User: The target is the bacterial HigA family addiction module antidote protein.

Target sequence: MERRPVHPGSVFLEDVMKPLNLSVTDAARMLGVSRKTLSEFVNEKASLSPEMALRISKATNTSAESWLNMQLKLTIWNARQHEPDNVIPFPLAV

Starting antibody Fv, with its heavy chain (HC) and light chain (LC) each numbered sequentially: VH: QVQLQQSGAELMKPGASVKISCKATGYSKKYYYFEWVKQRPGHGLEWIGEILTFDGITNYNEKFKGKATFTADTSSNTAYMQLSSLTSEDSAVYYCARGPFFLGLSDSYWGQGTSVTVSS VL: DIKMTQSPSSMYASLGERVTITCKASQDVIGWLSWFQQKPGKSPKTLIYRASNLADGVPSRFSGSGSGQDYSLTISSLEYEDMGIYYCLQNYGRKYTFGSGTKLEIK

In silico complex, binder last:
């Protein structure tokens, strides 16, 4: 049984903002986003967009791909909580 | 407490390959790098590269591309560095270090080092 | 690659003395600079990250400062346990370069 993957917003808050003593207001300004946008992200109310991943990557010297991989695992996990049951497998080639 | 245990000293012949292991123990976050650093006798420290355990993404110092190859086994918290086509210039102490996702080597815990000696 | 010029290469200092070690980067590293201590036969230990942030468990007598290309590590009052080799490390663009080290000895 697989646990819920970590939200990239909580990783950004705990592993980036807190060690640097950055407020949501200052971090949002440095990322070039509104305070509301960053607040929703770090409070796990908004998913990571590709644009936000690029902003974070540039600000932190981290890979945008790695941030999006965190979001990908969470997105798939969420989708699996309501896994479709009306899908017919495509036939094998003859 | 976080501890890193490296494999033992290696005596190698020119042209061979060697694989150094680094096992991390202790409670840690899922999102950290294994960093690899070279220290030659009488020289300073030289960064080889890193691997992020979460997704296996690597970042190599250009000088070590083709020389070093990183892998990791997240189930055992063990990282590996393979050095290929060994020469006398590869004789050094090799450290692994563990750094957090954001800071990497900048705020890291280090293993005890692995001595590699390449006979001429 | 970004070259780090560390000064001095070695020094002697007295207990209680204020000690300053410097690093100069070949370009602006925008505060992406760390300081490490390596005692003989030991692995390096982080002292300072991001120019001025004290790492966990490091005594408050250590401090870091600087910006742009010029960075300093200061020990406010030297203690016997502070002997060792000190390295700076830059991380601009996730491409680490170490300084050549400073050997600190107590006279």
């Amino acid at each position: 049984m697989e646990r819920r993957p970590v939200h990239p917003g909580s990783v950004f808050l705990e592993d980036v903002m807190k060690p640097l003593n950055l407020s949501v207001t200052d971090a949002a300004r440095m990322l070039g986003v509104s305070r509301k946008t960053l607040s929703e992200f770090v409070n796990e109310k908004a998913s990571l967009s590709p644009e936000m991943a690029l902003r974070i990557s540039k600000a932190t010297n981290t890979s945008a791909e790695s941030w999006l991989n965190m979001q990908l695992k969470l997105t798939i996990w969420n989708a699996r909580q309501h896994e479709p049951d009306n899908v017919i497998p495509f036939p094998l080639a003859v | 407490q976080v501890q890193l245990q490296q494999s033992g000293a290696e005596l190698m012949k020119p042209g061979a390959s060697v694989k150094i292991s680094c096992k991390a123990t202790g409670y840690s976050k899922k999102y950290y790098y294994f960093e690899w650093v070279k220290q030659r006798p009488g020289h300073g420290l030289e960064w080889i590269g890193e691997i992020l355990t979460f997704d296996g993404i690597t970042n190599y110092n250009e000088k070590f591309k083709g020389k070093a190859t990183f892998t990791a086994d997240t189930s055992s918290n063990t990282a590996y560095m393979q050095l290929s086509s060994l020469t006398s210039e590869d004789s050094a102490v090799y450290y692994c270090a563990r750094g957090p996702f954001f800071l990497g080597l900048s705020d890291s815990y280090w293993g005890q080092g692995t001595s590699v000696t390449v006979s001429s | 690659d970004i070259k780090m010029t560390q000064s001095p290469s070695s020094m002697y200092a007295s207990l209680g003395e204020r000690v300053t070690i410097t690093c100069k980067a070949s370009q602006d590293v925008i505060g992406w600079l760390s300081w490490f201590q390596q005692k003989p036969g030991k692995s390096p230990k982080t002292l300072i990250y991001r120019a001025s942030n004290l790492a966990d468990g490091v005594p408050s007598r250590f401090s870091g400062s600087g910006s742009g290309q010029d960075y300093s590590l200061t020990i406010s009052s030297l203690e016997y346990e502070d002997m060792g080799i000190y390295y700076c490390l830059q991380n601009y663009g996730r491409k680490y370069t170490f300084g050549s080290g400073t050997k600190l000895e107590i006279k």

All structures and binding outcomes here are computed, not measured.

For the first round, describe or two the binding consequence of HC D55Y with HC F101T.

Advisor: Steep predicted decline. In the starting design, HC Asp55 in CDR-H2 hydrogen-bonds to target Ser66 and Asn69, while HC Phe101 in CDR-H3 lies against target Thr62, Ser66, Trp67 and Met70. The variant cannot be placed reliably. Crowding a polar site or removing a well-seated ring could each be responsible.

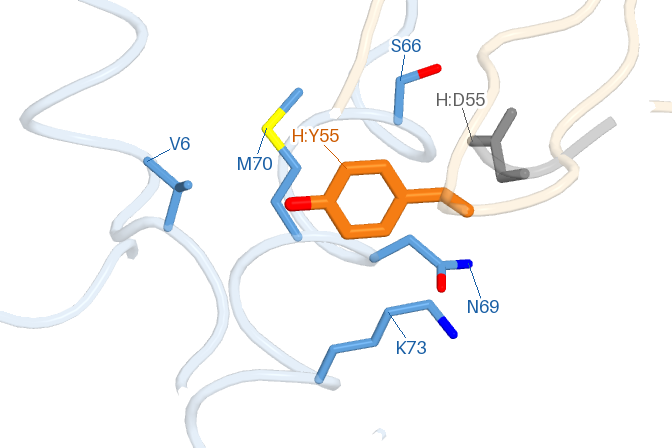
HC D55Y near target Ser66 and Asn69, with the old side chain gray, the new one orange and target residues blue. The close-ups each come from a single predicted structure, whose polar contacts are dashed; a bond that most other predictions lack is treated as absent in the text.

User: Do HC Y31L, HC L52F and LC G93N undermine what the parent sequence already does well?

Advisor: No, they are predicted to build on it, and all are carried forward. HC Leu52 only grazes target Ser66, whereas phenylalanine rests on Ser66 and Met70, plausibly filling a gap. In CDR-H1, HC Leu31 keeps the tyrosine's contact with target Met70 but loses Val6 and Val11. LC Asn93, like the glycine, hardly reaches target Asn61.

Elsewhere, HC Lys30 gains a salt bridge to target Asp15, LC Trp32 leaves target Thr60 and Asn61, and a backbone hydrogen bond to Asn61 passes from LC Asn91 to LC Tyr92. This round cannot apportion the credit.

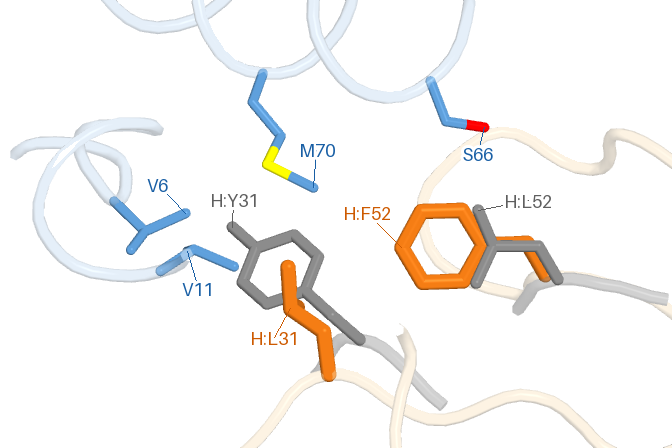
HC Y31L and L52F with target Val6, Val11, Ser66 and Met70.

User: Do LC I30G, W32F and R50Y compromise binding relative to the new parent sequence?

Advisor: No, they roughly match it in the prediction, so the parent sequence stays. Neither CDR-L1 position, 30 or 32, holds steady contact before or after. In CDR-L2, tyrosine takes over the arginine's packing on target Leu20. HC Leu31 gains target Val11, while HC Lys30 loses its salt bridge.

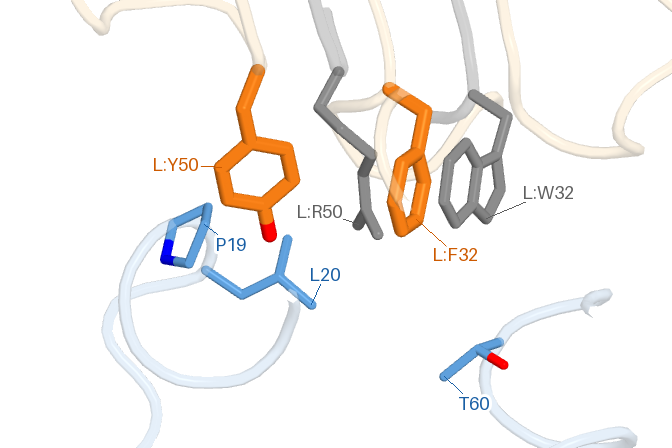
LC R50Y and W32F with target Pro19, Leu20 and Thr60.

User: Is binding lost with only LC W32F and R50Y?

Advisor: No, predicted binding is preserved at about the same level, and neither mutation is adopted. LC Tyr50 again lies on target Leu20, and LC Phe32 makes no lasting contact. LC Asn53 adds a hydrogen bond to the target's Pro19 backbone without evident benefit. The similar result suggests LC I30G matters little.

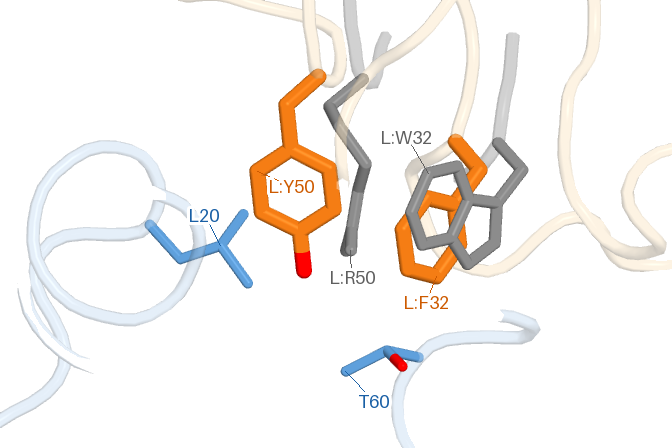
LC R50Y and W32F with target Leu20 and Thr60.

User: What is the consequence of HC Y33N with LC W32F?

Advisor: Improvement, as modelled, and this becomes the parent sequence. Neither position touches the target consistently before or after, so contacts do not explain the gain. Smaller side chains might let neighboring loops settle differently.

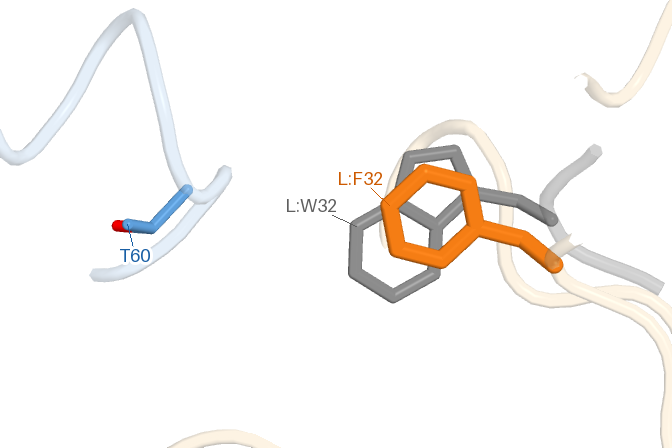
LC W32F near target Thr60.

User: Do HC F54L and I57N undermine the parent sequence's strengths?

Advisor: Yes, predicted binding weakens, and both are dropped. HC Phe54 in CDR-H2 spans Asn69, Met70 and Lys73 on a target helix, and leucine lets go of Asn69. HC Ile57 leans on target Glu65, whereas asparagine hydrogen-bonds to target Ser63 and Ser66 instead. Those bonds, and new packing by HC Leu31 and LC Phe32, apparently fail to compensate.

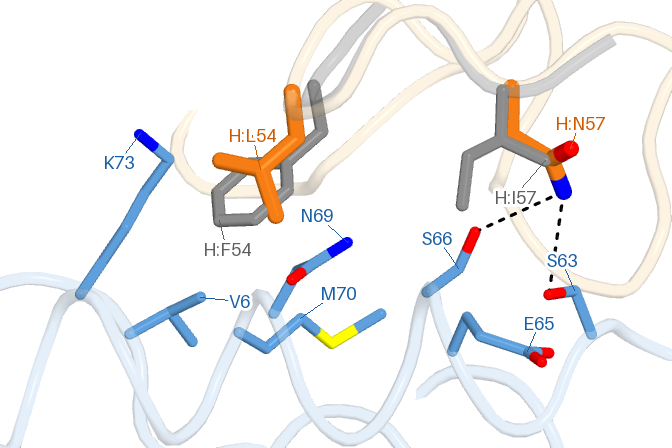
HC F54L and I57N with target Ser63, Glu65, Ser66, Asn69, Met70 and Lys73.

User: Does HC I57T alone compromise binding?

Advisor: Yes, it is predicted to, so isoleucine stays. Threonine likewise exchanges packing on target Glu65 for a hydrogen bond to Ser66, and the light-chain contacts around target Asn61 rearrange. Nonpolar contact with glutamate's carbon chain may be worth more here than a hydrogen bond that must compete with water.

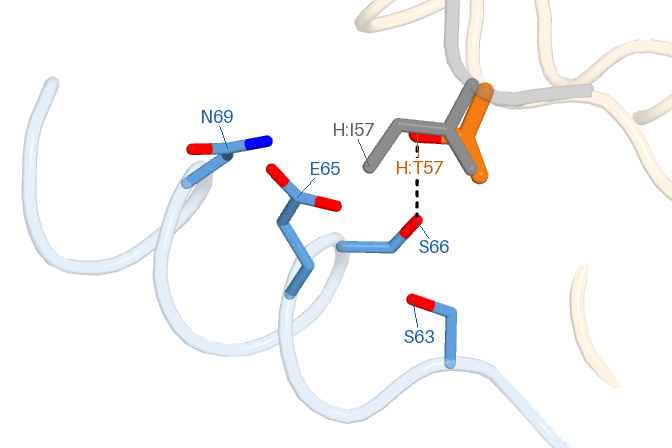
HC I57T with target Ser63, Glu65, Ser66 and Asn69.

User: Is binding lost with HC F54W and LC R94Y?

Advisor: Yes, predicted binding falls sharply, and the parent sequence stands. No dependable binding arrangement emerges. Tryptophan may be too bulky where HC Phe54 meets target Asn69, Met70 and Lys73. LC Arg94 in CDR-L3 only brushes target Asn61 and Thr62, but its replacement could also contribute.

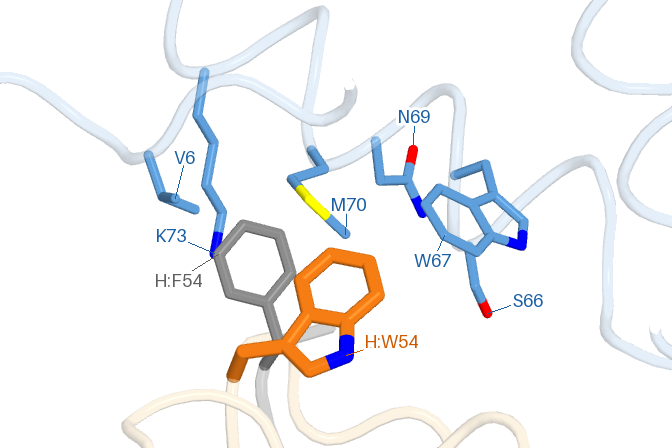
HC F54W with target Asn69, Met70, Lys73 and nearby residues.

User: Briefly, what does HC F102L do to binding?

Advisor: It brings a large predicted decline and is discarded. HC Phe102 in CDR-H3 nestles among target Asp15, Val16, Leu20 and Thr60, and leucine retains only Val16 and Thr60. A new hydrogen bond from LC Arg50 to the target's Pro19 backbone does not rescue it. Since leucine is also hydrophobic, the ring's reach and flat shape probably matter.

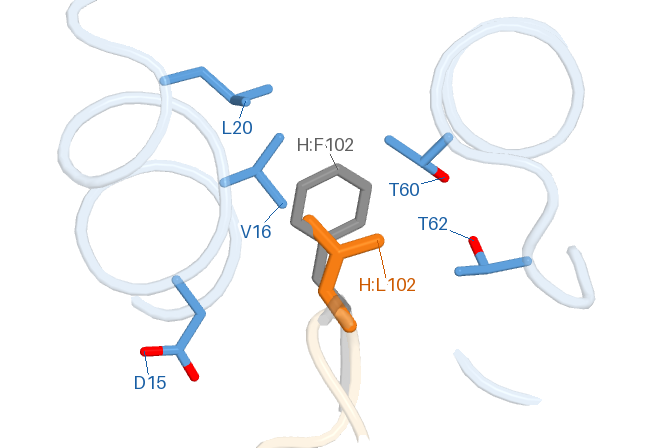
HC F102L with target Asp15, Val16, Leu20, Thr60 and Thr62.

User: Does the reversion HC F52L undermine what the parent sequence does well?

Advisor: Yes, it is expected to bind less well, so phenylalanine remains. Leucine loses target Met70 and merely skims Ser66, although LC Phe32 picks up target Leu20. This isolates a mutation from the second round and supports a role for the ring against methionine, a common partner of aromatic side chains.

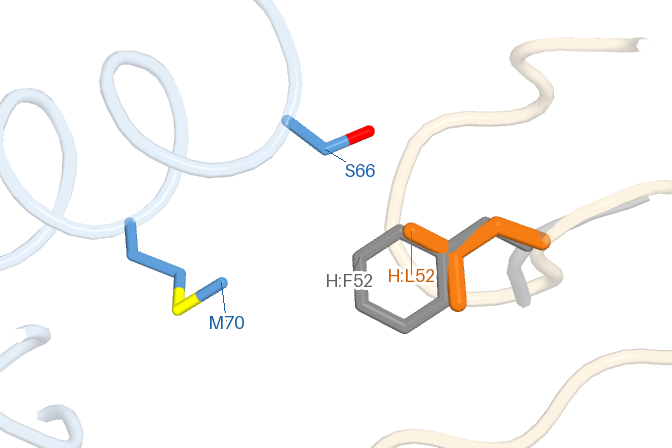
HC F52L with target Ser66 and Met70.

User: Do HC K30F and D55W compromise binding?

Advisor: Yes, severely in the prediction, and neither is kept. In this parent sequence, HC Lys30 only just reaches target Glu14 and Asp15, while HC Asp55 packs and hydrogen-bonds against target Ser66 and Asn69. The variant finds no trustworthy placement. Both aromatic replacements of HC Asp55 end this way, suggesting a tight polar site, though each comes with another mutation.

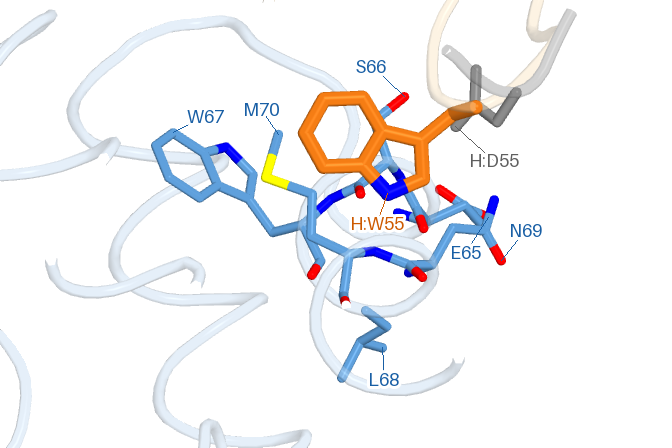
HC D55W, laid onto the earlier design's pose, with target Glu65 through Met70.

User: Is binding lost with HC F101H and LC Y92N?

Advisor: Yes, modelled binding drops steeply, so the parent sequence is unchanged. HC His101 abandons target Thr62, Ser66, Trp67 and Met70 for Pro19. HC Phe102 moves toward the vacated Thr62 and Trp67, giving up target Leu20 and Thr60. LC Asn92 lacks the tyrosine's backbone hydrogen bond to target Asn61. The more polar histidine may suit the hydrophobic patch poorly, but the mutations are not separated.

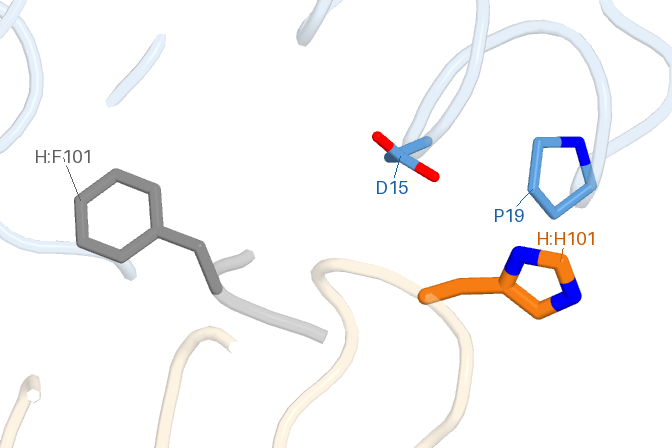
HC F101H with target Asp15 and Pro19, the old binder laid onto the new pose.

User: What follows from LC R50Y alone?

Advisor: Improvement, by prediction, and it joins the parent sequence. Tyrosine packs on target Leu20 as arginine does, but LC Phe32 now joins it, and LC Asn53 hydrogen-bonds to the target's Pro19 backbone. An uncharged ring plausibly suits leucine better. This variant differs from the neutral fourth-round one only by HC Y33N, so that mutation appears to help the combination.

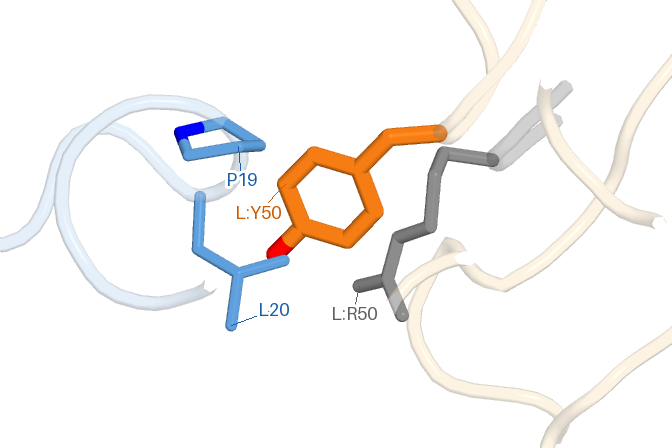
LC R50Y with target Pro19 and Leu20.

User: Do HC L103G and LC Y50N undermine this parent sequence?

Advisor: Yes, computed binding declines, and both are set aside. HC Leu103 in CDR-H3 covers target Pro19, which glycine cannot do. LC Asn50 leaves target Leu20 and scarcely meets Pro19. LC Asn53 loses its hydrogen bond, and HC Lys30 and HC Phe102 both release target Asp15. Uncovering the nonpolar Pro19 and Leu20 patch is a likely cause, with either mutation possibly to blame.

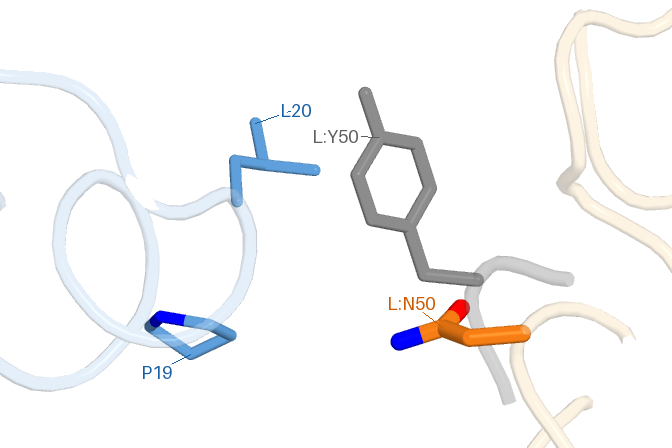
LC Y50N with target Pro19 and Leu20.

User: Do HC F102V, HC L103I and LC Y92F compromise binding?

Advisor: Yes, they are predicted to, and none is retained. HC Val102 keeps target Val16 but swaps Asp15, Leu20 and Thr60 for Thr62 and Trp67. HC Ile103 shifts from target Pro19 to Asp15. LC Phe92 preserves the bond to target Asn61, which uses the backbone and needs no hydroxyl. The loss fits the earlier need for a ring at HC 102, without isolating it.

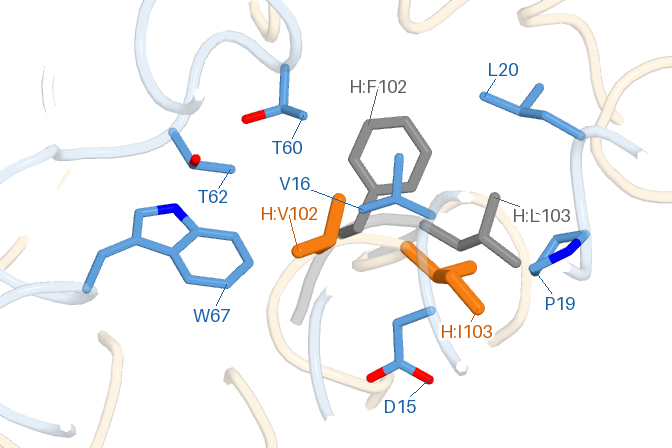
HC F102V and L103I with target Asp15, Val16, Pro19, Leu20, Thr60, Thr62 and Trp67.

User: Which design is best overall?

Advisor: The one carrying HC Y31L, Y33N and L52F with LC W32F, R50Y and G93N. It is predicted to bind far better than the start, with a confidently modelled interface.

Final sequence: VH: QVQLQQSGAELMKPGASVKISCKATGYSKKLYNFEWVKQRPGHGLEWIGEIFTFDGITNYNEKFKGKATFTADTSSNTAYMQLSSLTSEDSAVYYCARGPFFLGLSDSYWGQGTSVTVSS VL: DIKMTQSPSSMYASLGERVTITCKASQDVIGFLSWFQQKPGKSPKTLIYYASNLADGVPSRFSGSGSGQDYSLTISSLEYEDMGIYYCLQNYNRKYTFGSGTKLEIK

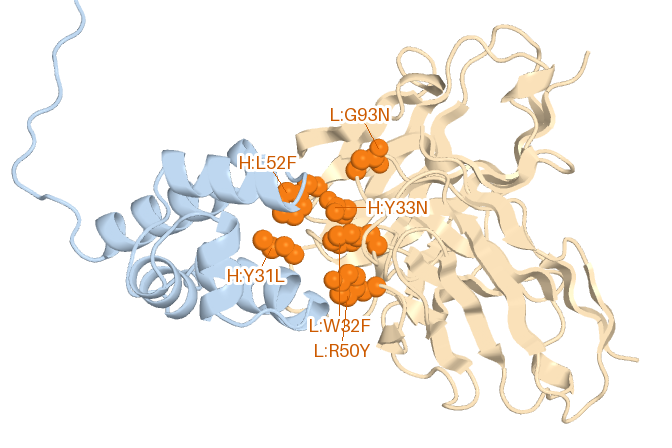
The final complex, with the target pale blue, the binder pale orange and side chains that differ from the start as orange spheres.

User: What does this target want from a binder?

Advisor: The predictions favor well-fitted aromatic rings on largely helical surfaces. Single mutations support HC Phe102 against target Asp15, Val16, Leu20 and Thr60, and HC Phe52 against target Ser66 and Met70. They also support nonpolar HC Ile57 on target Glu65 and, in the final background, LC Tyr50 on target Leu20.

Combined mutations suggest keeping HC Phe101 by target Trp67 and Met70, HC Phe54 along target Asn69 to Lys73, and HC Leu103 over target Pro19. They also point to small, polar HC Asp55 at target Ser66 and Asn69. The HC Lys30 salt bridge to target Asp15 comes and goes, so it looks secondary.

The predictions argue against shrinking the central rings, putting bulkier ones at HC 54 or 55, and trading nonpolar packing for extra hydrogen bonds.